# An antibody Fv against the helical face of FliT

The target was the flagellar protein FliT from Anaerovibrio: MDGKHQLTERELWEKYMAVTKELLKFINEEDIDTFLDLVDQRQRLMEMLQDLPDHEYARSPEGVALRKSIEPIDMQIMHKARSWLNKSRRNNETVRGYDSFGLASSNMFNREY

The starting binder was an antibody Fv, with heavy and light variable domains: VH: QVQLQESGPGLVKPSETLSLTCTVSGFSVELHDWHWVRQAPGKGLEWLGVIDFFGSTDYNTPFTSRLTISVDTSKNQFSLKLSSVTAADTAVYYCARQRSYALSHWGQGTLVTVSS VL: EIVLTQSPDFQSVTPKEKVTITCRASQSVGDSLHWYQQKPDQSPKLLIKHASELESGIPSRFSGSGSGTDFTLTINSLEAEDAATYYCQQDHSSPLTFGQGTKLEIK

In silico complex, binder last:
Amino acid sequence: MDGKHQLTERELWEKYMAVTKELLKFINEEDIDTFLDLVDQRQRLMEMLQDLPDHEYARSPEGVALRKSIEPIDMQIMHKARSWLNKSRRNNETVRGYDSFGLASSNMFNREY
Amino acid sequence: QVQLQESGPGLVKPSETLSLTCTVSGFSVELHDWHWVRQAPGKGLEWLGVIDFFGSTDYNTPFTSRLTISVDTSKNQFSLKLSSVTAADTAVYYCARQRSYALSHWGQGTLVTVSS
Amino acid sequence: EIVLTQSPDFQSVTPKEKVTITCRASQSVGDSLHWYQQKPDQSPKLLIKHASELESGIPSRFSGSGSGTDFTLTINSLEAEDAATYYCQQDHSSPLTFGQGTKLEIK
């Protein structure tokens, strides 16, 4: 853990939401390289959240509301990525990459608290 | 449209602190990896350090005691502070954005001269 | 720290000729090697990433090859605008390092 800057559970979840919105922005802008970089970073956030000793924010009313609000954004991202499938080989790779790191595959996101 | 713009004093006295800011447009500064690179007049490129997506920093070995890289999300900026400068720190300073592990976007550079 | 040694340091070339620049790493960097072009009084510009992947918007006359310790930047059919200094850079290990540069001049 970097001692210079330590993110709290709340800050990690808020950053997870921020990066989720950024994913939608960059797939709409057709910046696929930035989109794929952000998919990787969001996966790292999820791994950090999974490694925390306590999940007090995740089970709080505010944390539950945040996690529920991410779902429709992820659905929009998935839909956009699949729409791109018909245009190029790169768009097909984008869909496969997102499915591999998406919300549905995360135990932490779907975890009952 | 992505743009990076360095700003700061062009002249710094020896032993003082060199302070530069990179203003970012088109990207949220807290969601990407940001580098500082410098180039002494007539010389090659020298990597100074990075601040990553998580706020962690990594500095080139000669600078570990003198260099601080930080992010200001409210201004969408990241910055460099290099303390105890000498004439050897005279260079053009570039900020750069990492994409796919390469430095894909560069500022135009700003010359900093260290002189009495 | 990984030292990158470019060859040649300087080359004067005729337009439309093929140019080859090499970069040798002091230890393996896998494919974590990138190439930049820097024209006089300009910022570096990314050309090739991951040894061989052409950056978007870069002309197809540029190509890269190699892995491990030996890498090559090739310019097929050189144009006058390609007069610049070229740098290789590795990100396999911290600190990130650049080669010393190769300056191309047009005859």
């Amino acid at each position: 853990m970097d001692g210079k800057h330590q993110l709290t559970e709340r800050e990690l979840w808020e950053k997870y939401m921020a990066v989720t919105k950024e994913l939608l922005k960059f797939i709409n802008e057709e910046d696929i390289d930035t989109f794929l970089d952000l998919v990787d970073q969001r996966q790292r956030l999820m791994e950090m959240l999974q490694d925390l000793p306590d999940h007090e924010y995740a089970r709080s009313p505010e944390g539950v509301a945040l996690r529920k609000s991410i779902e429709p954004i992820d659905m929009q991202i998935m839909h956009k990525a699949r729409s791109w499938l018909n245009k190029s080989r790169r768009n097909n790779e984008t869909v496969r990459g997102y499915d591999s790191f998406g919300l549905a595959s995360s135990n932490m996101f779907n975890r009952e608290y | 449209q992505v743009q990076l713009q360095e700003s700061g004093p062009g002249l710094v006295k020896p032993s003082e602190t060199l302070s530069l800011t990179c203003t970012v447009s088109g990207f949220s500064v807290e969601l990407h990896d940001w580098h500082w690179v410098r180039q002494a007049p007539g010389k090659g490129l020298e990597w100074l350090g990075v601040i990553d997506f998580f706020g962690s920093t990594d500095y080139n070995t000669p600078f570990t005691s003198r260099l601080t890289i930080s992010v200001d999300t409210s201004k969408n900026q990241f910055s460099l502070k290099l303390s105890s400068v000498t004439a050897a720190d005279t260079a053009v300073y570039y900020c750069a954005r990492q994409r796919s592990y390469a430095l894909s976007h560069w500022g135009q550079g700003t010359l900093v001269t260290v002189s009495s | 720290e990984i030292v990158l040694t470019q060859s040649p340091d300087f080359q004067s070339v005729t337009p439309k000729e093929k140019v080859t620049i090499t970069c040798r790493a002091s230890q393996s960097v896998g494919d974590s090697l990138h190439w930049y072009q820097q024209k006089p009084d300009q910022s570096p510009k990314l050309l090739i990433k991951h040894a061989s992947e052409l950056e978007s918007g870069i002309p197809s006359r540029f190509s890269g090859s190699g892995s491990g310790t030996d890498f090559t930047l090739t310019i097929n059919s050189l144009e006058a605008e390609d007069a610049a200094t070229y740098y290789c850079q590795q990100d396999h290990s911290s600190p990130l390092t650049f080669g010393q540069g190769t300056k191309l001049e047009i005859k």

Residues are numbered sequentially along each chain, not by an antibody convention. Every structure and every effect on binding described here was computed, and none was measured.

The site was a largely helical surface where target V19, F26, L38, L45 and M48 lay among polar and charged side chains. In the starting model, heavy F27, L31 and H32 of CDR-H1 and heavy F53 and F54 of CDR-H2 covered these hydrophobic residues. Target D31, D33 and D37 formed an acidic edge, met by heavy R99 and S100 of CDR-H3 and by light K49.

Each step altered the best design so far, called the parent, and its changes were carried forward only if predicted binding improved.

## The heavy-chain loops on the helices

Step 1 made heavy H32M and R97Q, and the model expected binding to hold. Heavy H32 had rested against target L38, and methionine reached D37 and Q41 as well. In CDR-H3, glutamine gave up the hydrogen bond from heavy R97 to target T34. The pose shifted: heavy F27 gained packing against target T34 and L38, and heavy E30 formed a salt bridge with target K15, while heavy G26 and S28 lost their hydrogen bonds to target K25 and E22. Gains and losses apparently cancelled, and the starting design remained the parent.

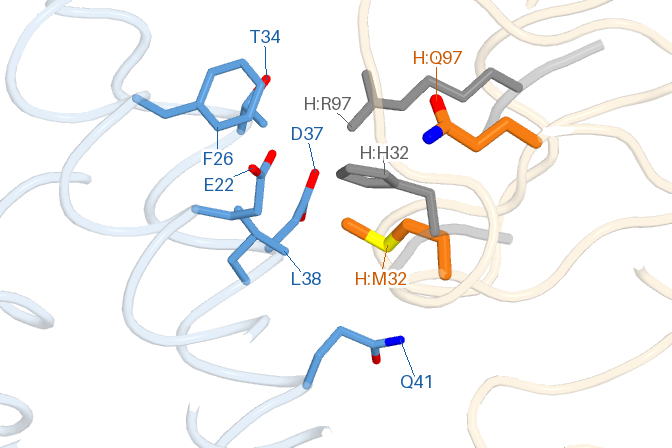
Heavy H32M and R97Q near target T34, D37, L38 and Q41, with old side chains in gray, new ones in orange and target residues in blue. Throughout, dashed lines are the polar contacts of just the one model drawn; the text follows the consensus of the predictions, so the two can differ.

With heavy F53W and G55L, in step 2, the binder was predicted to grip the target far worse. Heavy F53 had nestled among target K15, V19, Q41 and L45, its backbone hydrogen-bonded to K15, whereas heavy G55 only grazed target H5. The variant could not be placed reliably and was dropped. The larger indole may have crowded a space suited to a phenyl ring, though this step alone could not separate the changes.

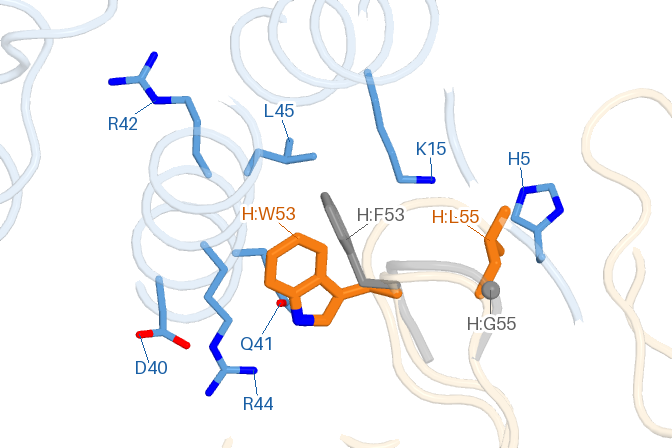
Heavy F53W and G55L laid onto the parent's pose, near target H5, K15, Q41 and L45.

For heavy G55L and S56K, in step 3, computed binding was higher, and the variant became the parent. These CDR-H2 positions faced the target's N-terminus. Where glycine had grazed target H5, leucine brushed M1, G3 and K4, and lysine just reached G3, where serine had made no lasting contact. Heavy T68 also settled against target D2. The gain may have come from this wider, loose contact. Since G55L was acceptable here, F53W became the likelier cause of the previous loss.

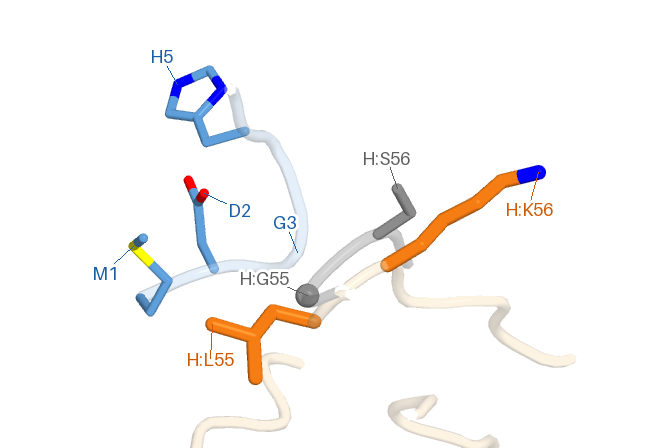
Heavy G55L and S56K beside target M1, D2, G3 and H5.

Step 4 set heavy F27Q and F54Y against the parent, and the predicted advantage lay heavily with the parent. Heavy F27 had leaned on target F26, and heavy F54 on target R44, L45 and M48. No dependable pose emerged for the variant. Glutamine removed an aromatic partner, and tyrosine brought a hydroxyl toward a largely nonpolar patch, so either could have been costly.

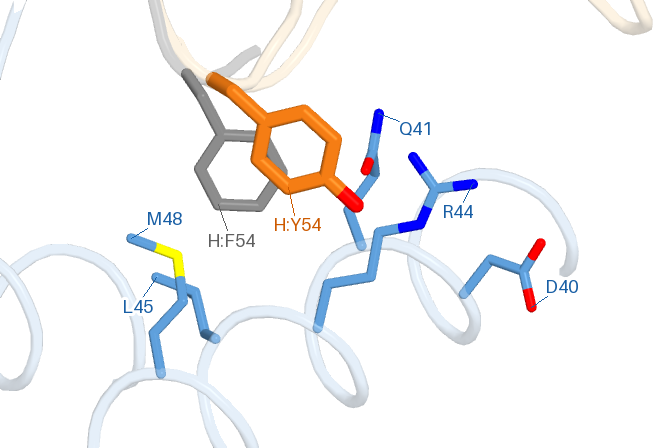
Heavy F54Y laid onto the parent's pose, beside target R44, L45 and M48.

## The acidic edge and the neighboring hydrophobic patch

Relative to the parent, heavy K56H and R99F in step 5 greatly weakened the modelled association and were discarded. Heavy K56 had only skimmed target G3, but heavy R99 had formed a salt bridge with target D31 and lain against D33 and T34. The model found no convincing placement for the variant. Loss of positive charge beside the acidic edge was a plausible contributor, but was not tested alone.

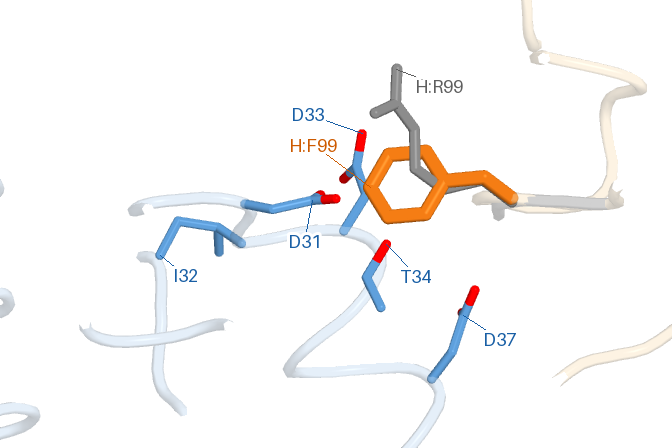
Heavy R99F laid onto the parent's pose, near target D31, D33, T34 and D37.

For the heavy E30D and light K49T variant of step 6, predicted binding deteriorated, and the parent stood. The shorter aspartate kept the backbone hydrogen bond to target K15. Threonine, however, lost the salt bridge between light K49, a framework residue, and target D33. Nearby contacts rearranged: heavy R97 traded its hydrogen bond to target T34 for a salt bridge with D37, heavy R99 left target D31 and T34 to lie against D37, and heavy F27 picked up target T34. Disturbed charge pairing seemed a better explanation than the shortened acid.

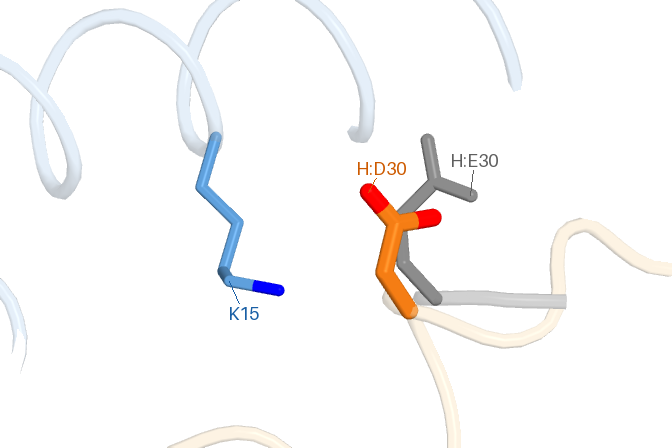
Heavy E30D beside target K15.

For heavy I51V and R97S, in step 7, the model expected binding to fall steeply. Heavy I51 in CDR-H2 had no persistent target contact, while heavy R97 had hydrogen-bonded to target T34. The variant had no trustworthy pose and was set aside. That bond had also vanished in step 1 without a net penalty, so its loss was an incomplete explanation. Serine may have been too small to support the base of CDR-H3, or valine may have disturbed packing beneath CDR-H2.

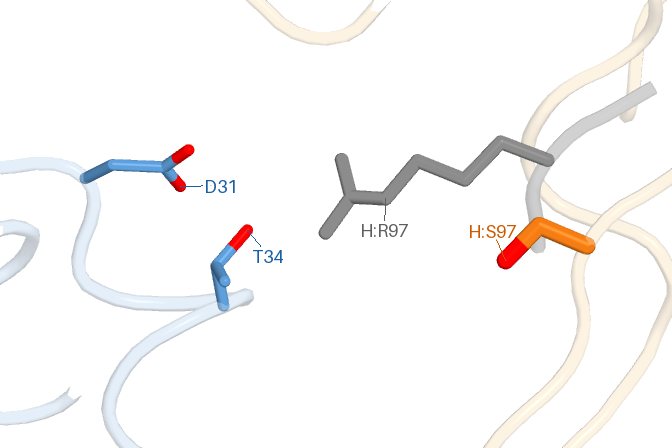
Heavy R97S near target D31 and T34.

With heavy F53L and F54Y, in step 8, the predicted grip was far poorer, and neither change was kept. The adjacent phenylalanines had covered a patch running from target V19 to M48, with both touching L45. Their replacements left the binding pose unresolved. Leucine preserved hydrophobicity without the flat ring, and tyrosine preserved the ring while adding polarity, which suggested that this patch was sensitive to shape, polarity or both.

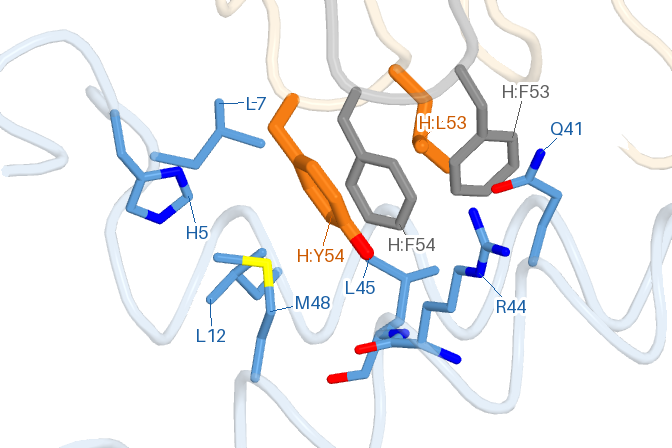
Heavy F53L and F54Y near target Q41, R44, L45 and M48.

## The rim and the supporting positions

For heavy S104G and light D91N, in step 9, computed binding was higher, and this variant became the parent. Neither position, in CDR-H3 and CDR-L3 respectively, held a stable target contact before or after. Elsewhere, heavy T68 lost its packing against target D2, as did heavy R99 against target T34. The contacts did not explain the gain, although an indirect effect on loop shape was possible.

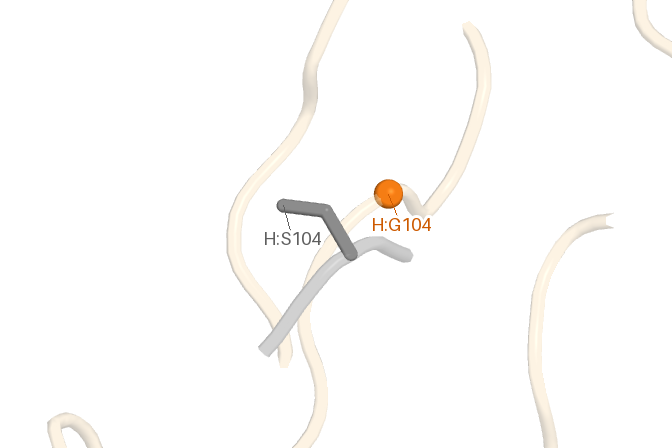
Heavy S104G, with no target residue close enough to draw.

Step 10 compared heavy L55Y and R99Y with the parent, and predicted binding was a tie, so the parent stayed. Heavy L55 by then rested on target H5. Tyrosine instead lay against target M1 and L7, hydrogen-bonded to K15 and paired backbones with G3, while heavy V71 gained a backbone hydrogen bond to target M1. Heavy R99 had by then been salt-bridging both target D31 and D33. Its replacement kept only the packing against D33, and heavy S100 lost its backbone bond to target D37. New contacts around the N-terminus may have offset those lost at the acidic edge. Arginine was thus replaceable in at least this setting.

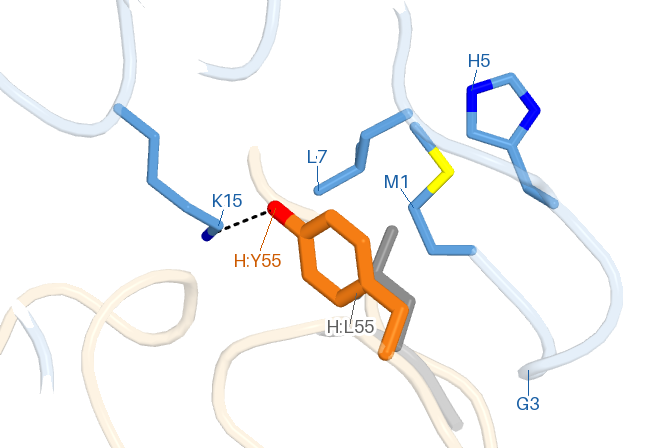
Heavy L55Y among target M1, G3, H5, L7 and K15.

Relative to the parent, heavy D33E and Y101R in step 11 strengthened the predicted association, and both were carried forward. Heavy D33 in CDR-H1 had hydrogen-bonded to target Q41 in the starting design but scarcely reached it in this parent. Glutamate, one methylene longer, restored the bond. In CDR-H3, heavy Y101 had grazed target D40, and arginine instead grazed target D37, bringing positive charge near the acidic edge. Better reach, better charge matching or both could have accounted for the gain.

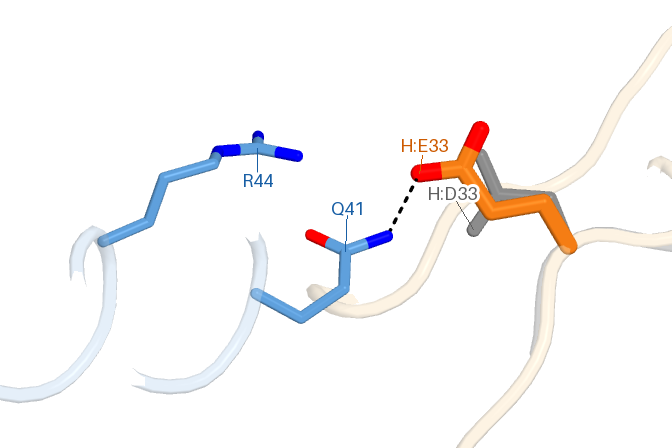
Heavy D33E beside target Q41 and R44.

## The light-chain loops

For the light A51V and P95E variant of step 12, modelled binding persisted about unchanged, and the parent was retained. These positions in CDR-L2 and CDR-L3 had no lasting contact with the target in either design, which probably explained why added bulk and charge mattered little.

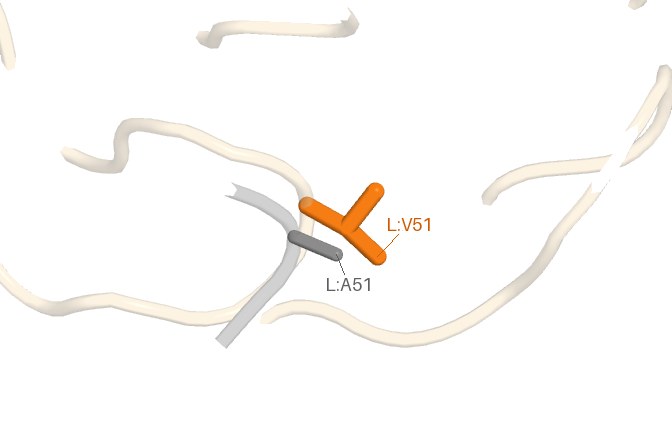
Light A51V, with no target residue close enough to draw.

For light S32L and H92S, in step 13, the model expected binding to hold, and the parent again stayed. Neither the old nor the new side chains, in CDR-L1 and CDR-L3, engaged the target steadily. This fitted an interface made mostly by the heavy chain.

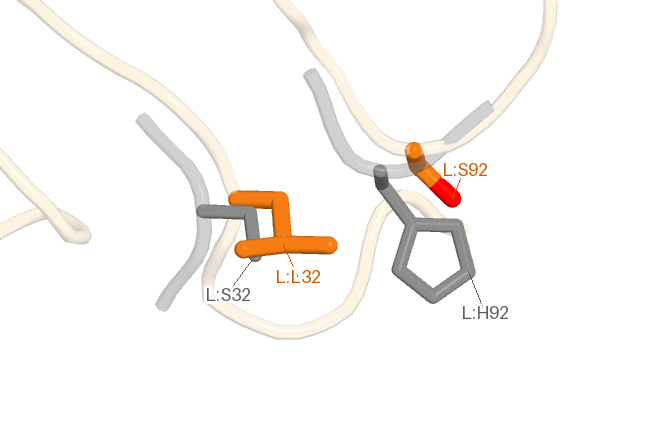
Light S32L and H92S, with no target residue near enough to show.

## Heavy-chain contacts around target V19 and D33

With heavy L31V and R99G, in step 14, the binder was predicted to hold the target far less well and was not kept. Heavy L31 had spanned target K15, A18, V19 and E22, and the shorter valine no longer reached K15. Glycine gave up the salt bridges to target D31 and D33 and merely brushed D37. Heavy R97 also lost its bond to target T34, and heavy S100 its packing against target D33. New contacts from heavy F54 to target L7 and from heavy S100 to target D37 apparently could not compensate for thinning both parts of the interface at once.

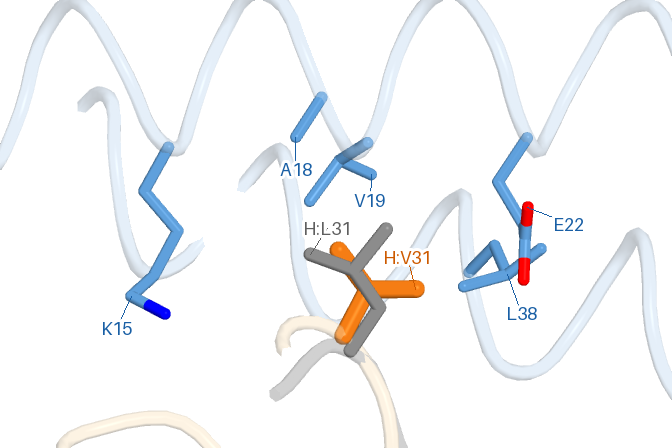
Heavy L31V against target K15, A18, V19 and E22.

For heavy F53T and R99F, in step 15, computed binding was far lower, leaving the parent in place. The changes removed the ring seated among target K15, V19, Q41 and L45, along with the charge paired with target D31 and D33. No reliable pose remained. Both positions had figured in earlier large losses, and their shares here could not be separated.

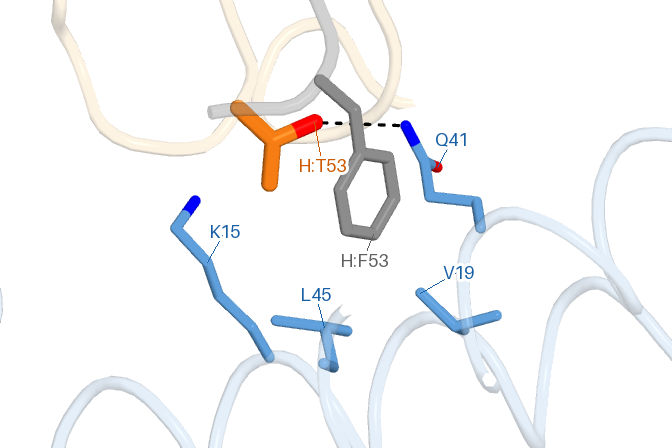
Heavy F53T among target K15, V19, Q41 and L45.

## The interface as a whole

The best design was the step 11 variant, carrying heavy D33E, G55L, S56K, Y101R and S104G with light D91N. Its predicted binding was far better than that of the start, and its interface was modelled with confidence.

Its sequence was: VH: QVQLQESGPGLVKPSETLSLTCTVSGFSVELHEWHWVRQAPGKGLEWLGVIDFFLKTDYNTPFTSRLTISVDTSKNQFSLKLSSVTAADTAVYYCARQRSRALGHWGQGTLVTVSS VL: EIVLTQSPDFQSVTPKEKVTITCRASQSVGDSLHWYQQKPDQSPKLLIKHASELESGIPSRFSGSGSGTDFTLTINSLEAEDAATYYCQQNHSSPLTFGQGTKLEIK

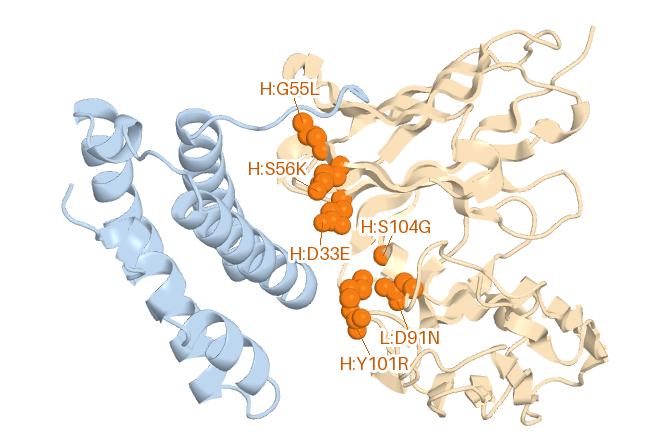
The whole final complex, with the target in pale blue, the binder in pale orange and side chains that differ from the start as orange spheres.

On this target's helices, the predictions favored nonpolar side chains: phenylalanine at heavy 27, 53 and 54, and leucine at heavy 31. Around them, they favored CDR-H1 backbone bonds to target K15, E22 and K25, and a side chain at heavy 33 long enough to hydrogen-bond to target Q41. At the acidic edge, they favored lysine at light 49 and arginine at heavy 97, 99 and perhaps 101, although glutamine at 97 and tyrosine at 99 each tied when a partner change added contacts.

The predictions disfavored variants that resized heavy F53, added polarity at heavy F27 or F54, or removed positive charge from the acidic edge without compensation. Because changes came in pairs, these single-residue preferences remained inferences. The predicted gains came from keeping the hydrophobic center and its flanking charges while adjusting the rim and supporting positions.